# Side-chain requirements of a minibinder against ribosomal protein bS16

The starting design was a 77-residue minibinder that rested its first and third helices against the bacterial small ribosomal subunit protein bS16. All complexes described here were modelled, and the binding outcomes were predicted from those models rather than measured.

Target sequence: MMLAIRLMRMGAKKRPSYRIVVKEKLSKRDGACLENLGFYNPTRNPAELRLDGERAQYWLERGAQPTETVRRLIKVNQKTQAHEATDAAAADETITPASA

Starting binder sequence: SAEARAALFMEFMREFFEIAAGSLRAGIRYYKRVKREMNLSPEQIEFMKFNIEVVRETKRSGPDPSAEGDDEEESND

Helix 1 of the binder lay along the target loops carrying K13 to R15 and P42 to N45. Helix 3 covered target strand residues L7, Y18 and Y40 and reached the target helix bearing T69, R72 and L73. Each mutant was made from, and compared with, the best design up to that point, called the parent sequence. Substitutions always refer to the binder.

## The basic loop and the target helix

R14→Y raised computed binding. The binder's arginine had rested against target K14 with its positive charge close to target R15, whereas tyrosine lay against target K14, R15 and T43. Binder F17 also gained a contact with target K14. Replacing a repulsive charge with a broad, neutral ring probably suited this basic loop, and the mutant became the parent sequence.

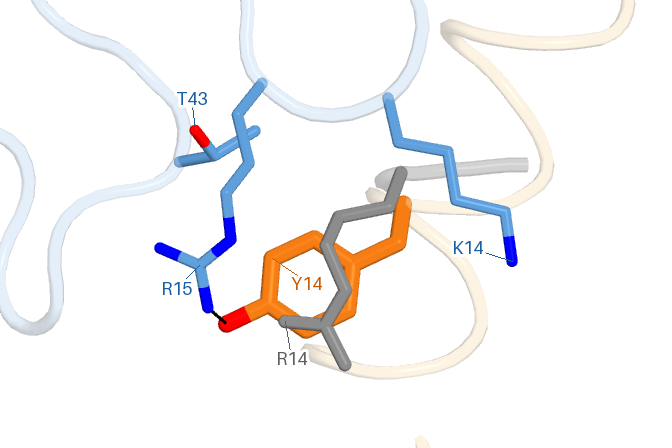
R14→Y beside target K14, R15 and T43, with the old side chain in gray, the new one in orange and target residues in blue. Dashes in these pictures mark polar contacts in a single prediction; the text follows the consensus of the predictions, so the two can differ.

The predicted effect of E53→D/N76→L was positive. Binder E53 had only grazed target T69, but the shorter aspartate formed a salt bridge with target R72, and binder E57 gained a hydrogen bond to the backbone of target T69. Position 76 had no lasting contact in either form. The new polar contacts offered a plausible explanation, although neither substitution was tested alone. Both were carried forward.

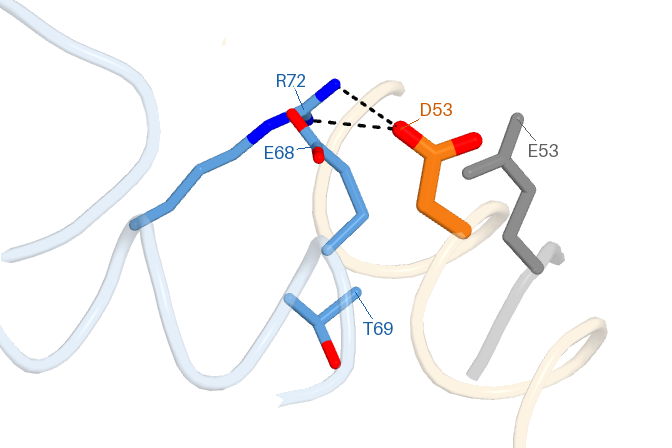
E53→D with target E68, T69 and R72.

## The edges of the interface

A6→Q left computed binding about the same. Glutamine lay against target N45 and hydrogen-bonded to it, where alanine had scarcely reached. A hydrogen bond at an interface edge competes with water, which may explain the lack of benefit. The parent sequence was retained.

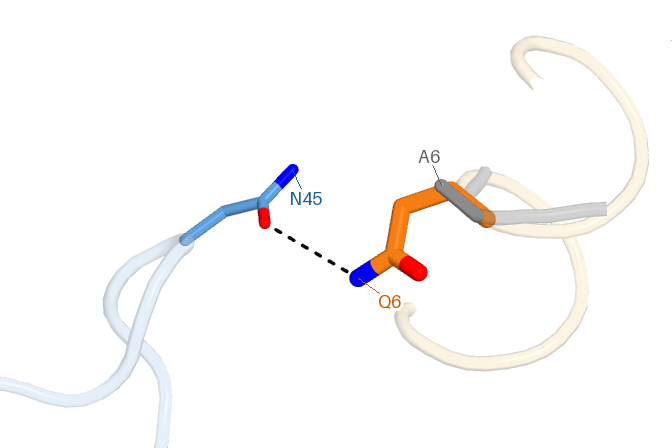
A6→Q next to target N45.

A4→E/R60→E was computed to be neutral and was not kept. Neither position engaged the target steadily before or after, although binder E57 acquired a hydrogen bond to the backbone of target E68. Extra negative charge at these sites apparently offered little, despite the target's many basic residues.

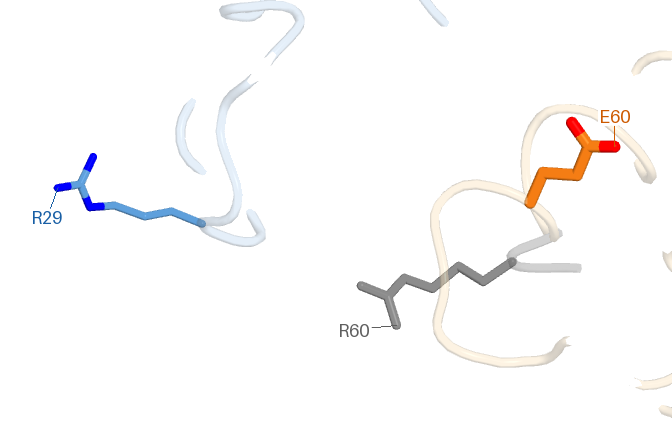
R60→E with target R29.

## Helix 1 against the target loops

With F17→W, predicted binding was essentially unchanged. Tryptophan met the same target residues as phenylalanine, namely K14, P16, P42 and T43, while binder M13 lost target P42 and binder Y14 lost target T43. The larger ring seemed to fit at some expense to its neighbours, and phenylalanine stayed.

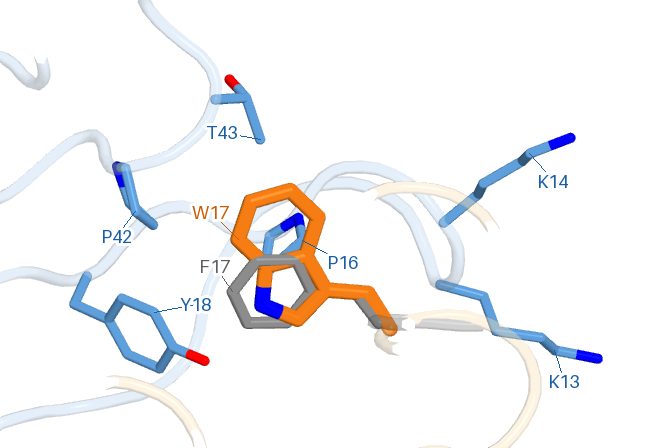
F17→W among target K13, K14, P16, Y18, P42 and T43.

The mutant E18→D/D53→S was about as likely to bind as the parent sequence, by the model, and was set aside. Binder D18 still touched target K14 but lacked the salt bridge made by glutamate. Binder S53 gave up the bridge to target R72 and only brushed target T69. Neither bridge therefore appeared essential, which also cautioned against crediting the earlier gain to the D53 bridge alone.

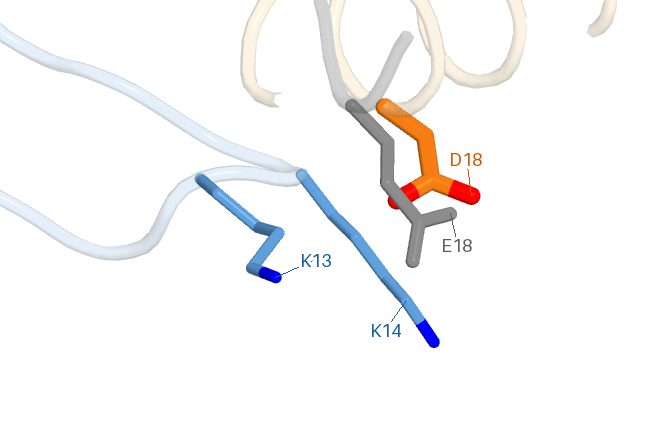
E18→D beside target K13 and K14.

Computed binding went down with M10→V/F17→L. Valine kept target N45 but lost T43, and leucine kept target P16 and P42 but lost K14 and T43. Binder Y14, E18 and A21 also lost interactions with the basic loop, while helix 3 gained contacts with target L7, M8 and T67. The smaller side chains probably seated helix 1 less well, though their separate effects were unknown. The pair was discarded.

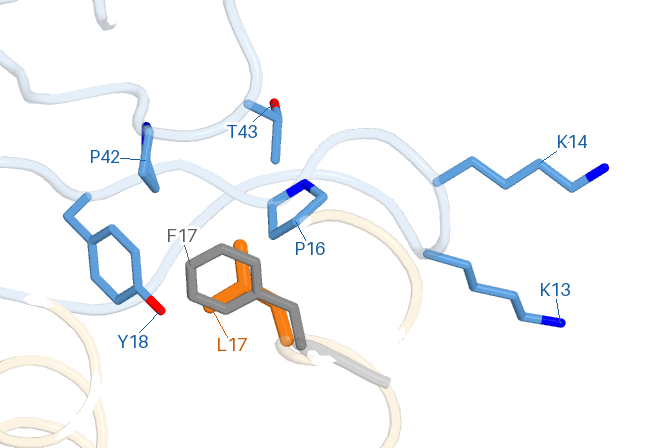
F17→L with target K13, K14, P16, Y18, P42 and T43.

## Helix 3 over the target strands

A21→D/V54→L was computed to be unfavorable and was not adopted. Aspartate stayed against target K13 and added a salt bridge to target R9. Leucine retained target L7 and Y18 but exchanged T69 for Y40. On helix 1, binder M13 lost target P42, and binder Y14 and F17 lost target K14. Either the added charge or the added bulk could have disturbed the fit.

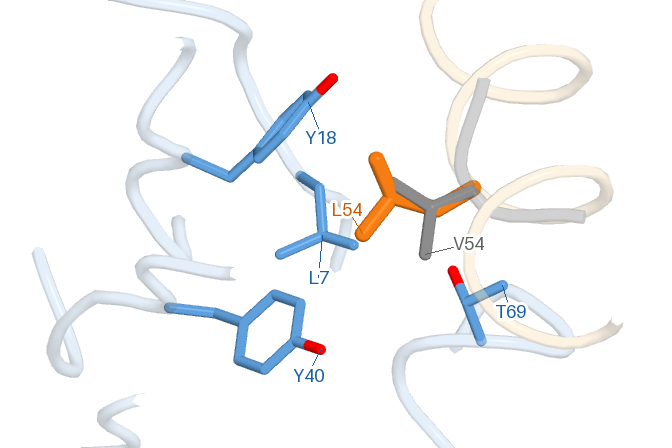
V54→L among target L7, Y18, Y40 and T69.

For V54→S/T58→N, the predicted effect was strongly negative. Binder V54 had nestled against target L7, Y18 and T69, all of which serine hardly reached. Asparagine replaced the contacts of binder T58 with target L7 and Y18 by a hydrogen bond to the L7 backbone. Together the substitutions seemed to strip nonpolar cover from a hydrophobic patch, a loss that a further bond from binder E57 to the target E68 backbone did not offset. The parent sequence stood.

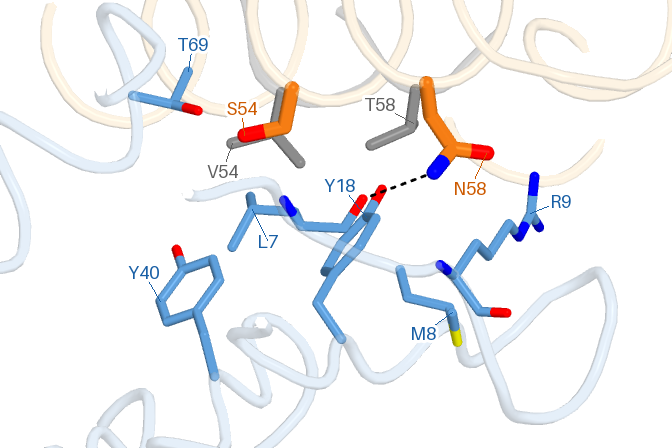
V54→S/T58→N with target L7, M8, R9, Y18, Y40 and T69.

## The loop-facing surface and outlying positions

Y14→P/E46→D made the design less likely to bind, by the model. Proline kept target K14 but lost R15 and T43. Binder F17 and E18 rearranged their contacts, and binder A21 and F47 lost target K13 and P42, respectively. Binder D46 formed a new salt bridge with target R72. Proline, which lacks both an aromatic ring and the amide hydrogen used in a helix, was the likelier cause, but it was not tested alone. Neither substitution was kept.

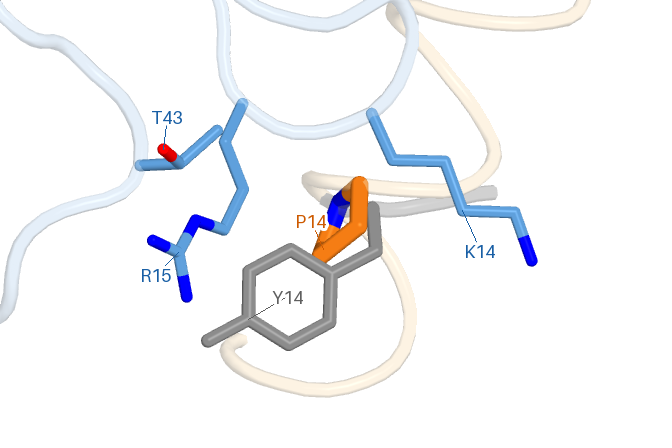
Y14→P beside target K14, R15 and T43.

Computed binding went up with A2→P/M38→Y. Neither position, near the start of helix 1 and in a binder loop respectively, made a persistent contact before or after, and binder M13 lost its contact with target P42. The contacts did not explain the gain. This mutant became the parent sequence.

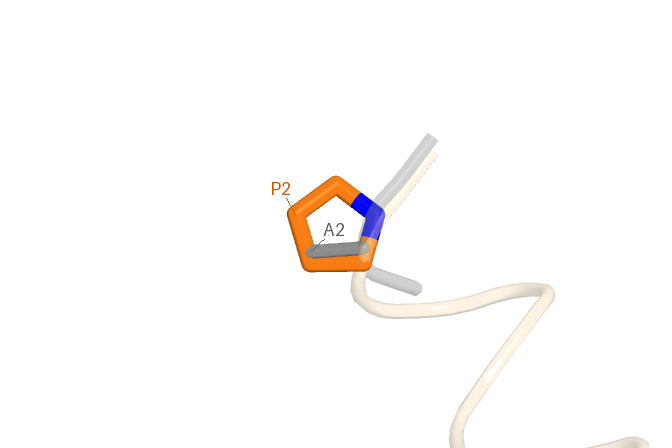
A2→P, with no target residue close enough to be drawn.

Y14→W had no appreciable predicted effect. Tryptophan covered target K14, R15 and T43 as tyrosine did, and traded the hydrogen bond that tyrosine now made to target R15 for one to the target T43 backbone. Taken with the arginine and proline variants, this suggested that an aromatic surface mattered more than a particular hydrogen bond. Tyrosine was retained.

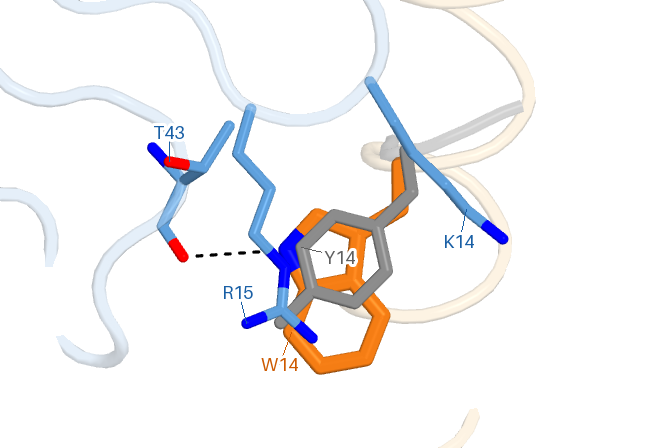
Y14→W with target K14, R15 and T43.

F17→Q/N51→Y lowered computed binding sharply and was dropped. Glutamine touched target T43 and hydrogen-bonded to the target P42 backbone, but the ring's nonpolar contacts with target P16 and P42 disappeared. Tyrosine at position 51 leaned on target Y18 and P42 in place of the asparagine's hydrogen bond to target Y40. Binder M10, Y14 and E18 each lost an interaction, although binder A21 reached target P16. Proline rings pair well with aromatic faces, so losing phenylalanine may have been costly, but crowding at position 51 could also have contributed.

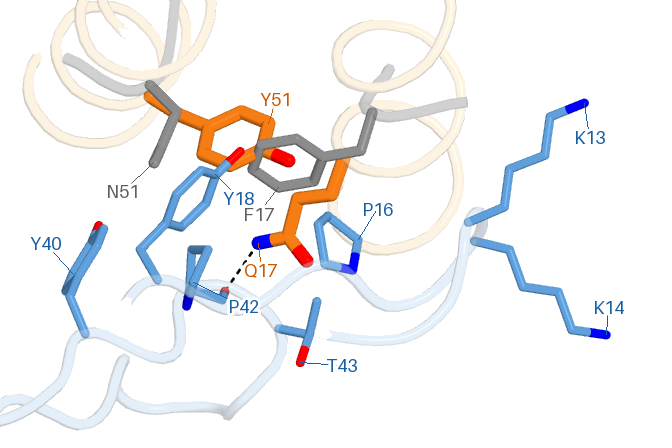
F17→Q/N51→Y among target K13, K14, P16, Y18, Y40, P42 and T43.

## Helix 3 and the interface margins

The predicted effect of E43→R/F50→S was negative. Binder F50 had spanned target Y40, T69, R72, L73 and P97, whereas serine made only glancing contact with R72, and the binder shifted on the target. Binder position 43 had no stable partner with either residue. Loss of the ring was thus the more plausible cause, though the charge reversal could not be excluded. The parent sequence was kept.

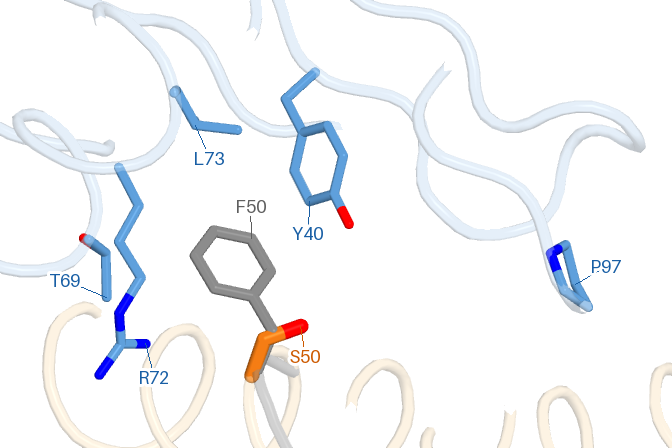
F50→S with target Y40, T69, R72, L73 and P97.

T58→V was neutral by the model and was not carried forward. Valine, similar in shape to threonine, preserved the contacts with target L7 and Y18, implying that the hydroxyl group was dispensable.

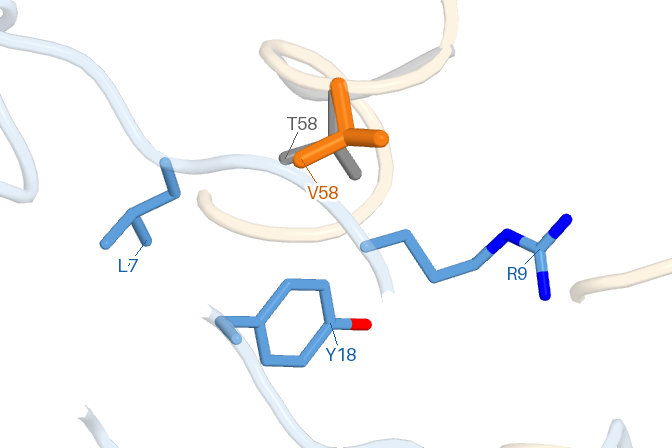
T58→V beside target L7, R9 and Y18.

Computed binding held level with G62→Y/P65→D. In the binder loop after helix 3, glycine had just skimmed target R29, while tyrosine reached target R6, K28 and R29. Position 65 remained without a steady partner, and binder F50 added target I95. Contacts made from a possibly flexible loop may have been worth little, and the pair was not retained.

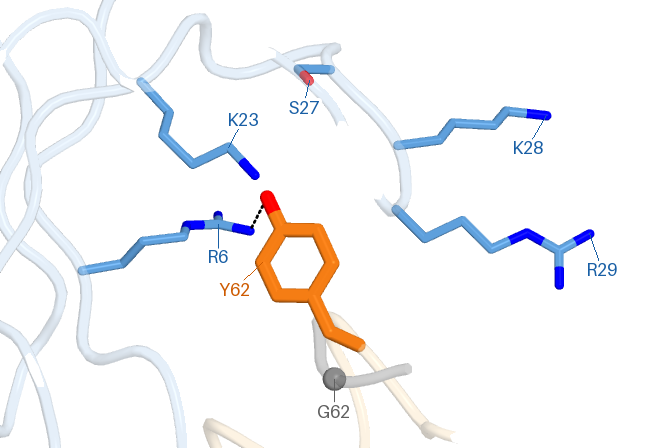
G62→Y with target R6, K23, S27, K28 and R29.

A6→E made no clear difference to predicted binding. Like alanine, glutamate had only marginal contact with target N45. As with glutamine earlier, the position appeared tolerant, and alanine remained.

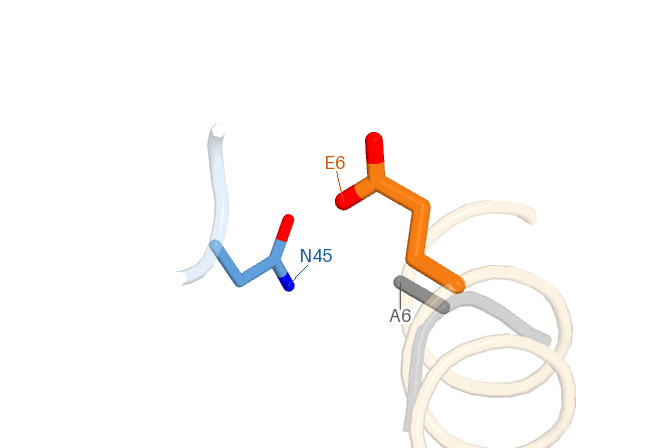
A6→E next to target N45.

T58→I/D64→N was computed to be neither favorable nor unfavorable, leaving the parent sequence in place. Isoleucine kept target L7 and Y18 and added R9, while binder position 64 had no regular contact in either form. Threonine, valine and isoleucine all branch at the β-carbon, and each seemed to cover this patch adequately.

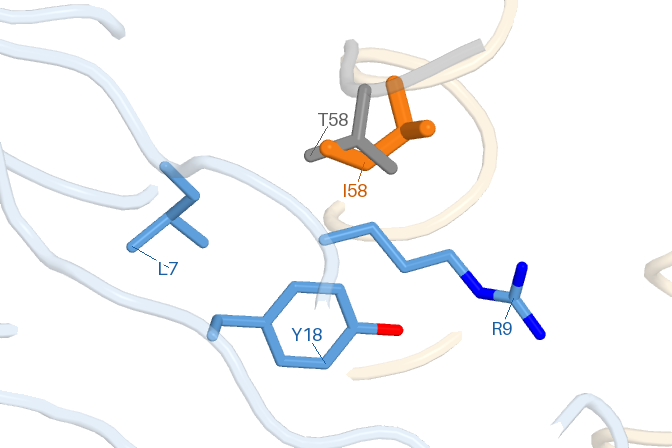
T58→I with target L7, R9 and Y18.

## The interface as a whole

The best design overall carried A2→P/R14→Y/M38→Y/E53→D/N76→L. By the model it was far more likely to bind than the starting design, and its interface was predicted with confidence.

Final binder sequence: SPEARAALFMEFMYEFFEIAAGSLRAGIRYYKRVKREYNLSPEQIEFMKFNIDVVRETKRSGPDPSAEGDDEEESLD

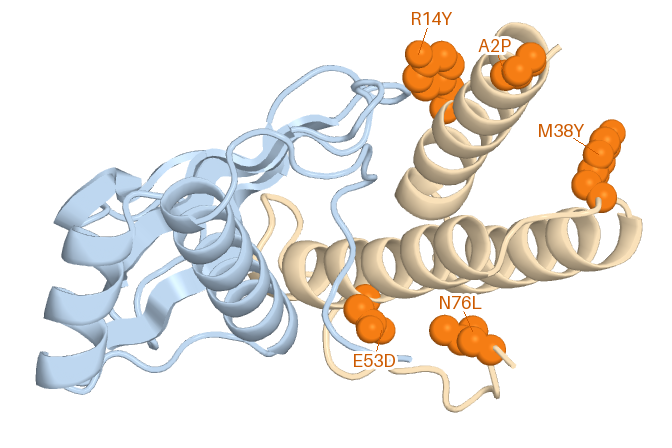
The whole final complex, with the target in pale blue, the binder in pale orange and the side chains that differ from the start as orange spheres.

On helix 1, the predictions favored aromatic side chains facing the target loops. Tyrosine or tryptophan suited binder position 14, against target K14, R15 and T43, and phenylalanine or tryptophan suited position 17, against target P16 and P42. Arginine at position 14 was disfavored, as were the paired mutants that placed proline there or leucine or glutamine at position 17.

On helix 3, they favored phenylalanine at binder position 50, against target Y40 and the target helix, with valine at 54 and threonine, valine or isoleucine at 58 over target L7 and Y18. The evidence for positions 50 and 54 came only from paired substitutions, as did that for keeping binder M10 and N51. Binder E18 and D53 complemented target K14 and R72, though their salt bridges appeared dispensable, and extra contacts from positions 6 and 62 brought no evident gain. Above all, the predictions argued against exchanging the central aromatic and nonpolar side chains for smaller polar ones, even where a new hydrogen bond resulted.